# A nanobody against a MarR-family regulator

A histidine on a strand, with an aspartate on a neighbouring strand and arginine-bearing helices alongside, marked the site we will look at. It belonged to a MarR-family transcriptional regulator from Velamenicoccus archaeovorus, and the binder was a nanobody. Every structure and outcome here came from computer prediction, and none from an experiment.

Target sequence: MSQLMPTIMRGILKRHADEVTSGEITISQYLVMEMLRRKGAMKMTQIALEMGITLPAATGLIDRLHGTKILDRLYDQDDRRVVRIHLTPKGCRLFLQLSRKREKMVKHIFGKISEEERQTYLKILRKIRDVIYEKP

Starting nanobody: QVQLVESGGGLVQPGGSLRLSCAASRSIVSISTMGWYRQAPGKERESVASHTRGGIRLYADSVKGRFTISRDNAKNTVYLQMNSLKPEDTAVYYCTTLYYDDGEPSWGQGTQVTVSS

Predicted complex (target, then binder):
């Protein structure tokens, strides 16, 4: 059990890199794009917080995506000193392309197990979650 | 797919004003973000202004304080009020959906703005 989970995680990350992002962007950059697509325009400090990374690390990720026109920096109407990071139409199009590849990858992996197996897996995961978050 | 049609462009002297309109083919209430981009000759398209579903209005540094984006949901229209126009604002202005549910962004055909003395 202890060796199986790291092996699965590495395999999923490798498939994602090979089949979804294909060397075009990093997995971290993909996750930033997903967050911006879902939450809209965000301050850099919010991005760092949500990603669980330092502000310099978030800035580096954003700078690379900004340089390829995937993101813009825009100024708030009410406080013109406030900058928000914003996914461009180019970035939105790229994210949707990558998201479709991710869905194909996920369907392929889960297409190898039955619906009954998937439901049993979810049930087991819920029990594990309850143990992990159980309070004394 | 939403279709977008821009209008209101034209020729104006420096310091003048124009109001651009973007009519959408369907209700814009559910569209996450509407925006304006512009493209000057020989340059890439650049962001001008954005209006999010949550009511946040954002502007490029070069136009903040001079341009105002707004929505009229009843008319399915987004506006760009452009004041204190400069020759550097000369471009084709495009309306776009930036975050449209799970769909791809839509673009209009553009409207020309020319600022010259």

Numbering ran sequentially along each chain, with no antibody scheme. A script chose the swaps, and each design was compared with the parent sequence, the best one up to that point.

## The helices and the strand surface

The first design combined I56E, G103D and P105Y, and predicted binding was much weaker. In the parent, CDR2's I56 lay against target R84. In CDR3, G103 grazed target R37 and L96, while P105 rested on target P89 and C92. The variant could not be placed reliably, so its contacts were unknown. A tyrosine may have been too large for the proline's place, though any of the swaps could have contributed.

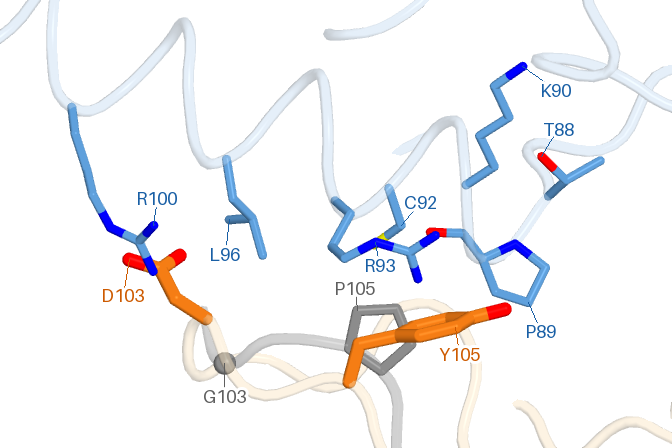
P105Y and G103D laid onto the parent's pose near target P89, C92 and L96, with old side chains gray, new ones orange and target residues blue. Here and below, any dashes link polar atoms that lie close in one sampled model; only those that persist from model to model count as bonds in the text.

With L58Y and L98A, predicted affinity fell sharply. CDR2's L58 had sat against target L74, D76 and R84, and CDR3's L98 against target H86 and P89. No dependable pose emerged. One leucine grew and the other shrank, so crowding and lost nonpolar contact were both plausible.

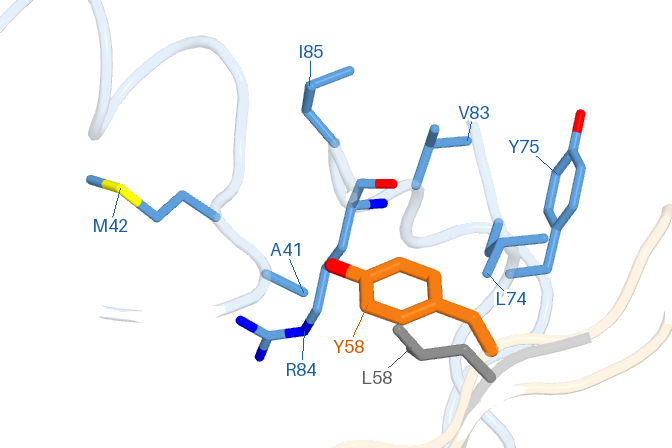
L58Y laid onto the parent's pose beside target L74, Y75 and R84.

Next came D101Y, E104Y and P105Y, all in CDR3, and predicted binding was far weaker. D101 had made a backbone hydrogen bond to target R37, and E104 had touched target R93 and L96 while forming a salt bridge with R100. The new arrangement was uncertain, but tyrosines removed negative charge from an arginine-rich surface and again displaced P105.

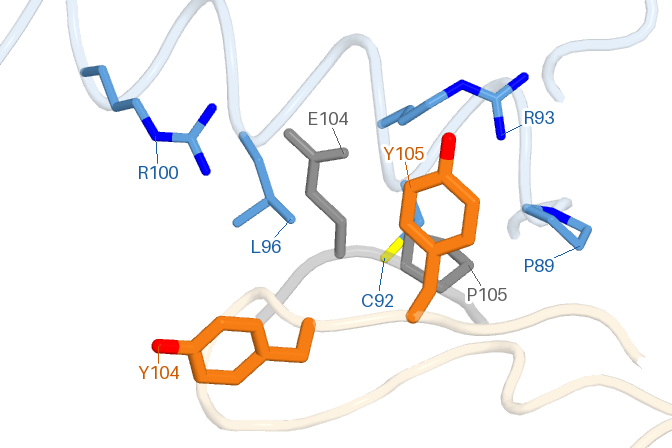
P105Y and E104Y laid onto the parent's pose near target P89, R93 and R100.

I56Y, L58F and D102N together brought a large decrease in predicted affinity. CDR3's D102 had only skimmed target R37 and L96, whereas I56 and L58 shared target R84. Without a trustworthy pose, we could only suspect that aromatic rings fitted this strand surface poorly.

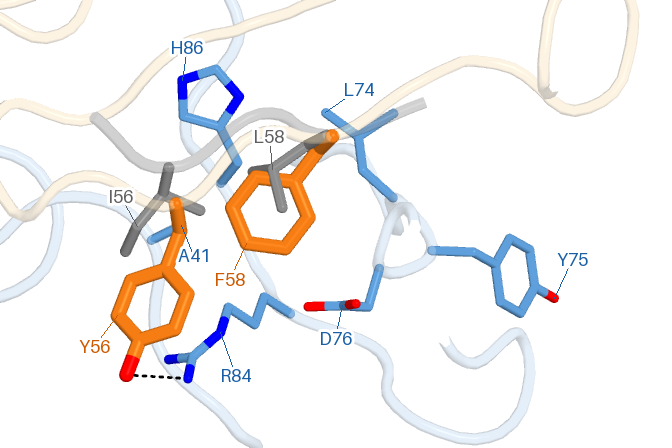
L58F and I56Y near target L74, D76 and R84.

## The strand edge and the rim

The design with R57K, Y59D and Y99K left predicted binding about the same. CDR2 residues 57 and 59 kept their backbone hydrogen bonds to target Q77 and Y75, respectively. K57 lost the arginine's additional hydrogen bond to Q77, while D59 gained one, along with a salt bridge to target R80. In CDR3, K99 gave up the tyrosine's contacts with target H86 and L87 and made a backbone hydrogen bond to R37. Framework K64 also let go of target Y75 and R80. Gains and losses may have cancelled, and the starting sequence remained the parent.

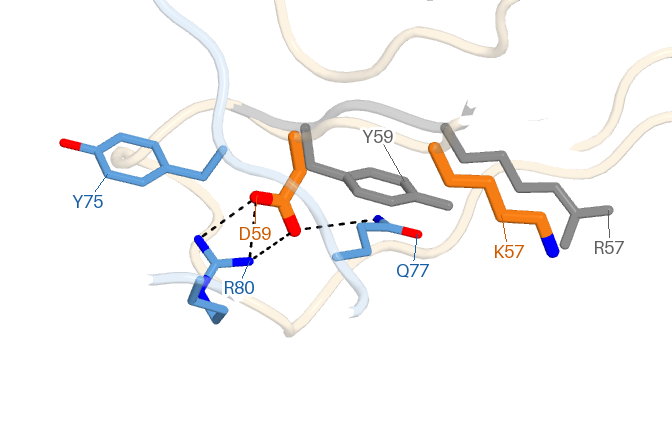
Y59D and R57K beside target Y75, Q77 and R80.

D102F alone made no appreciable difference to predicted affinity, and was not kept. Like the aspartate, the phenylalanine merely brushed target R37 and L96. A large nonpolar group apparently had little to offer where it could not be buried.

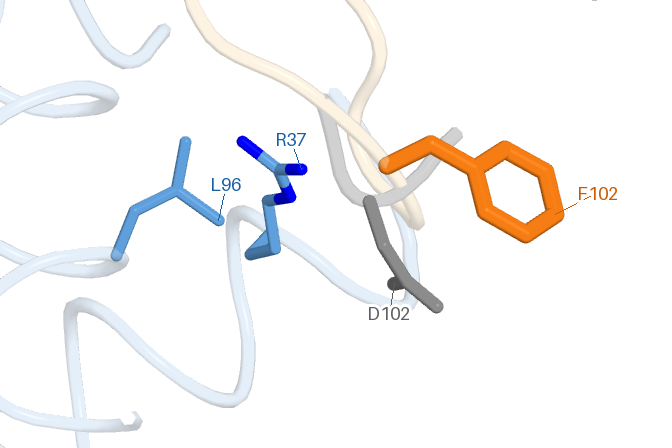
D102F near target R37 and L96.

For I56V, D101E and P105R, predicted binding was much weaker. The complex was too uncertain to show what became of the contacts with target R84, R37, P89 and C92. The first two swaps were conservative, so suspicion fell on P105R, which brought a long, positive side chain close to target R93.

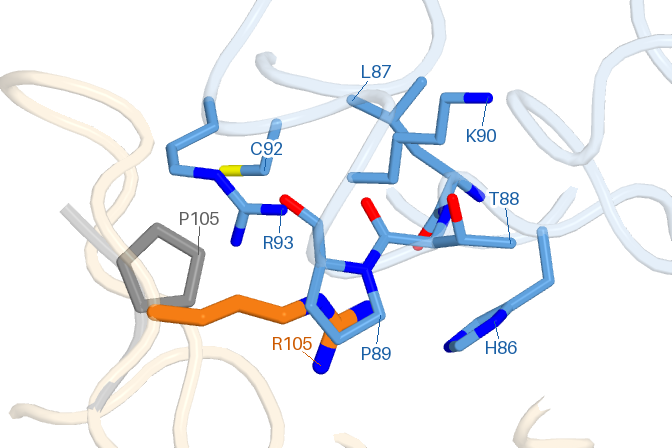
P105R laid onto the parent's pose near target P89, C92 and R93.

T33D, G54K and I56G left predicted affinity essentially unchanged, and the parent stayed. CDR1's residue 33 went from grazing target H86 to grazing both H86 and G40. CDR2's residue 54 had no lasting contact before or after. G56 lost the contact with target R84, which suggested that the isoleucine was dispensable.

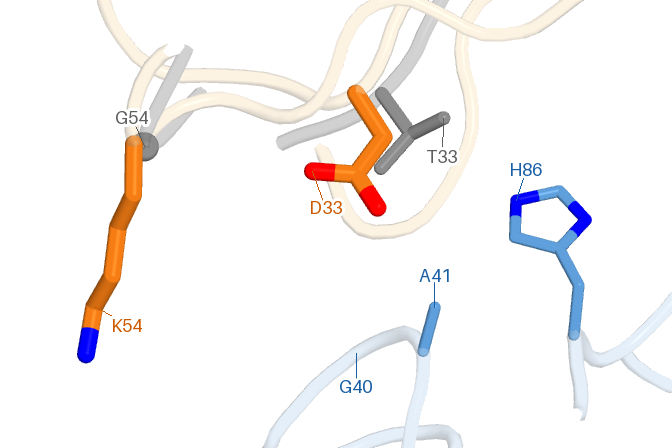
T33D and G54K near target G40, A41 and H86.

## Around the target's H86

Y59D, L98E and Y99H together made predicted binding far weaker. L98 had covered target H86 and P89, and Y99 had touched R37, H86 and L87, hydrogen bonding to the L87 backbone. No credible pose was found. Since an earlier design had tolerated Y59D and the loss of Y99, the likeliest trouble was a charge in place of the nonpolar L98.

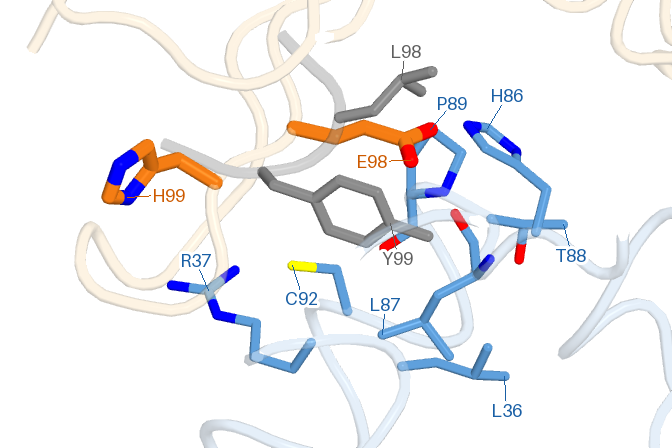
L98E and Y99H laid onto the parent's pose near target H86, L87 and P89.

A single CDR2 swap, S50D, decreased predicted affinity steeply. The serine had hydrogen bonded to target H86, and the aspartate variant had no reliable pose. Here the responsible swap was clear. The reason remained an inference: a carboxylate may have been hard to bury so near the target's acidic D72.

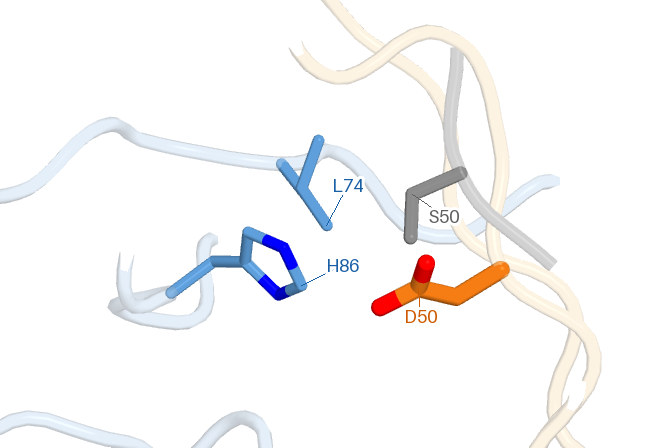
S50D beside target L74 and H86.

R57K, L58F and P105S also gave much weaker predicted binding, with no convincing placement. R57K had been tolerated before, which pointed toward L58, on target L74 and R84, or P105, on target P89 and C92. Every design that altered either position had fared badly, although neither was ever changed alone.

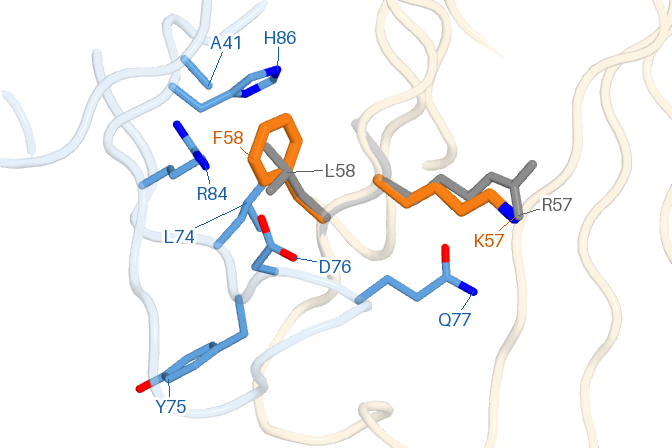
L58F and R57K laid onto the parent's pose near target L74, Q77 and R84.

With S50N, predicted affinity increased. The asparagine leaned against target H86 where the serine had hydrogen bonded to it, and framework S47 lost its contact with target D72. These contacts did not readily explain the gain, though a neutral amide may have filled more space without aspartate's charge. This design became the parent sequence.

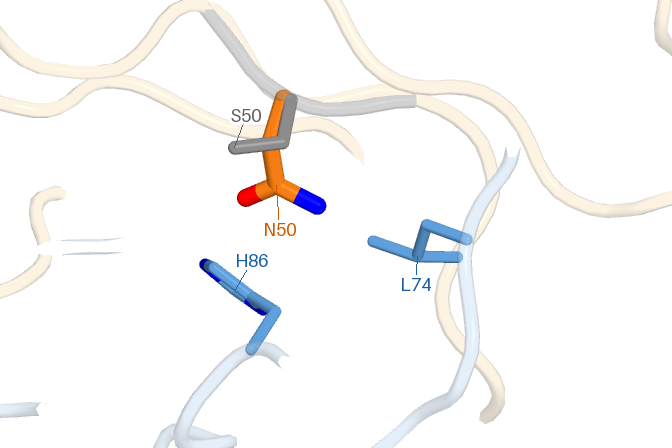
S50N beside target L74 and H86.

R53P with I56G made predicted binding far weaker than for that new parent. CDR2's R53 had hydrogen bonded to the backbone of target R38, and the proline made no lasting contact. G56 again lost target R84, while N50 gained a hydrogen bond to H86. Because I56G had been tolerated earlier, the proline was the likelier cause, through the lost bond or a stiffened loop.

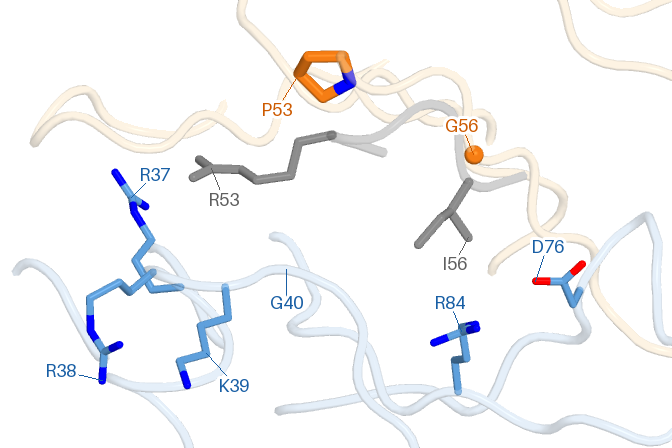
R53P and I56G near target R38, K39 and R84.

T33D paired with Y99F strengthened predicted binding. In this parent T33 had no lasting contact, but D33 hydrogen bonded to target H86, a good partner for a carboxylate. F99 lost the hydroxyl that had bonded to the backbone of target L87, and only skimmed R37. Framework S47 gained a hydrogen bond to target D72. T33D had brought no gain in its earlier company, so its value may have depended on its neighbours. Both swaps were carried forward.

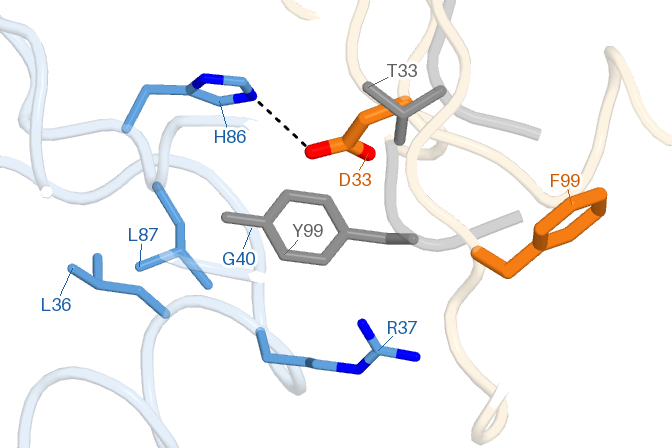
Y99F and T33D near target R37, H86 and L87.

Predicted affinity rose with N50K, T52I and L98I. Where N50 had touched only target H86, K50 lay along L74 and H86, formed a salt bridge with D72, and hydrogen bonded to H86 and the L87 backbone. CDR2's I52 settled against target A41 and H86, which the threonine had hardly reached. I98 kept target P89 and added H86. Nearby, D33 drew closer to H86, and R53 engaged target R38 and K39. The lysine's charge suited D72, consistent with the poor showing of S50D, but credit belonged to the swaps as a group. All entered the parent sequence.

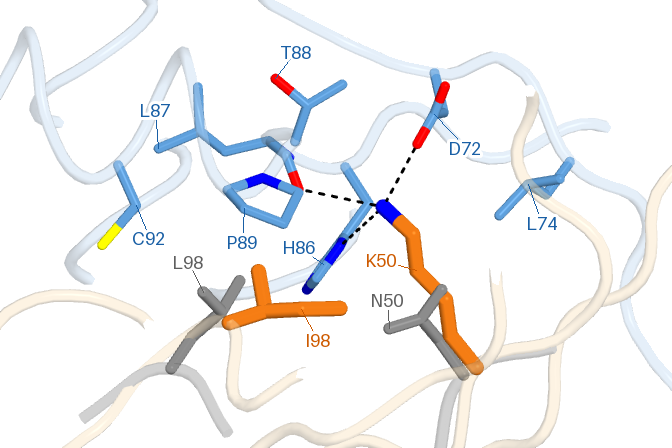
N50K and L98I near target D72, L74, H86 and P89.

I56R left predicted binding much as it was. The isoleucine had by now only grazed target D76 and R84. The arginine contacted both and formed a salt bridge with D76, but also brought its positive charge close to R84. Attraction and repulsion plausibly offset each other, and the swap was not kept.

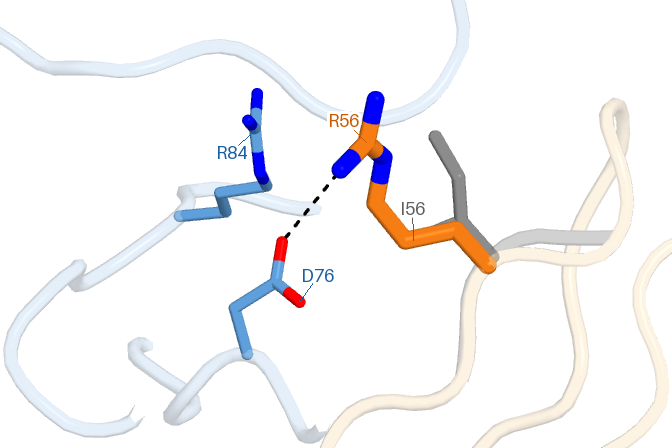
I56R beside target D76 and R84.

## The whole interface

The best design carried T33D, S50K, T52I, L98I and Y99F relative to the start. Its predicted binding was far stronger, and its interface was modelled with confidence. In this complex F99 lay against target R37, H86, L87 and C92.

Final nanobody: QVQLVESGGGLVQPGGSLRLSCAASRSIVSISDMGWYRQAPGKERESVAKHIRGGIRLYADSVKGRFTISRDNAKNTVYLQMNSLKPEDTAVYYCTTIFYDDGEPSWGQGTQVTVSS

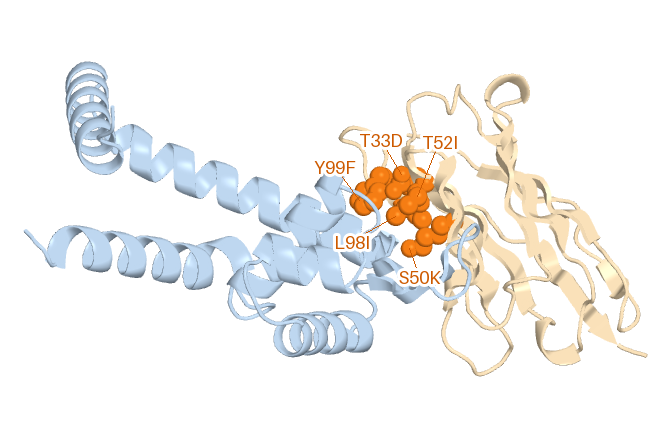
The whole final complex, with the target pale blue, the binder pale orange and side chains that differ from the start as orange spheres.

So what did this target want? The predictions favored surrounding its H86 with a hydrogen-bonding aspartate at binder position 33, aliphatic side chains at 52 and 98, and a lysine at 50 that also reached target D72. Phenylalanine served at 99, without need of a hydroxyl.

On either side, they favored keeping the backbone pairing of binder residues 57 and 59 with target Q77 and Y75, leucine at 58, and arginine at 53. Along the helix, the best design retained P105 against target P89 and C92, and an acidic E104 facing R93 and R100. Binder positions 54, 56 and 102 appeared to offer little.

The clearest thing to avoid was aspartate at 50. Less certainly, since these swaps came in groups, the predictions disfavored aromatics at 58, a small or acidic residue at 98, proline at 53 and replacing the proline at 105.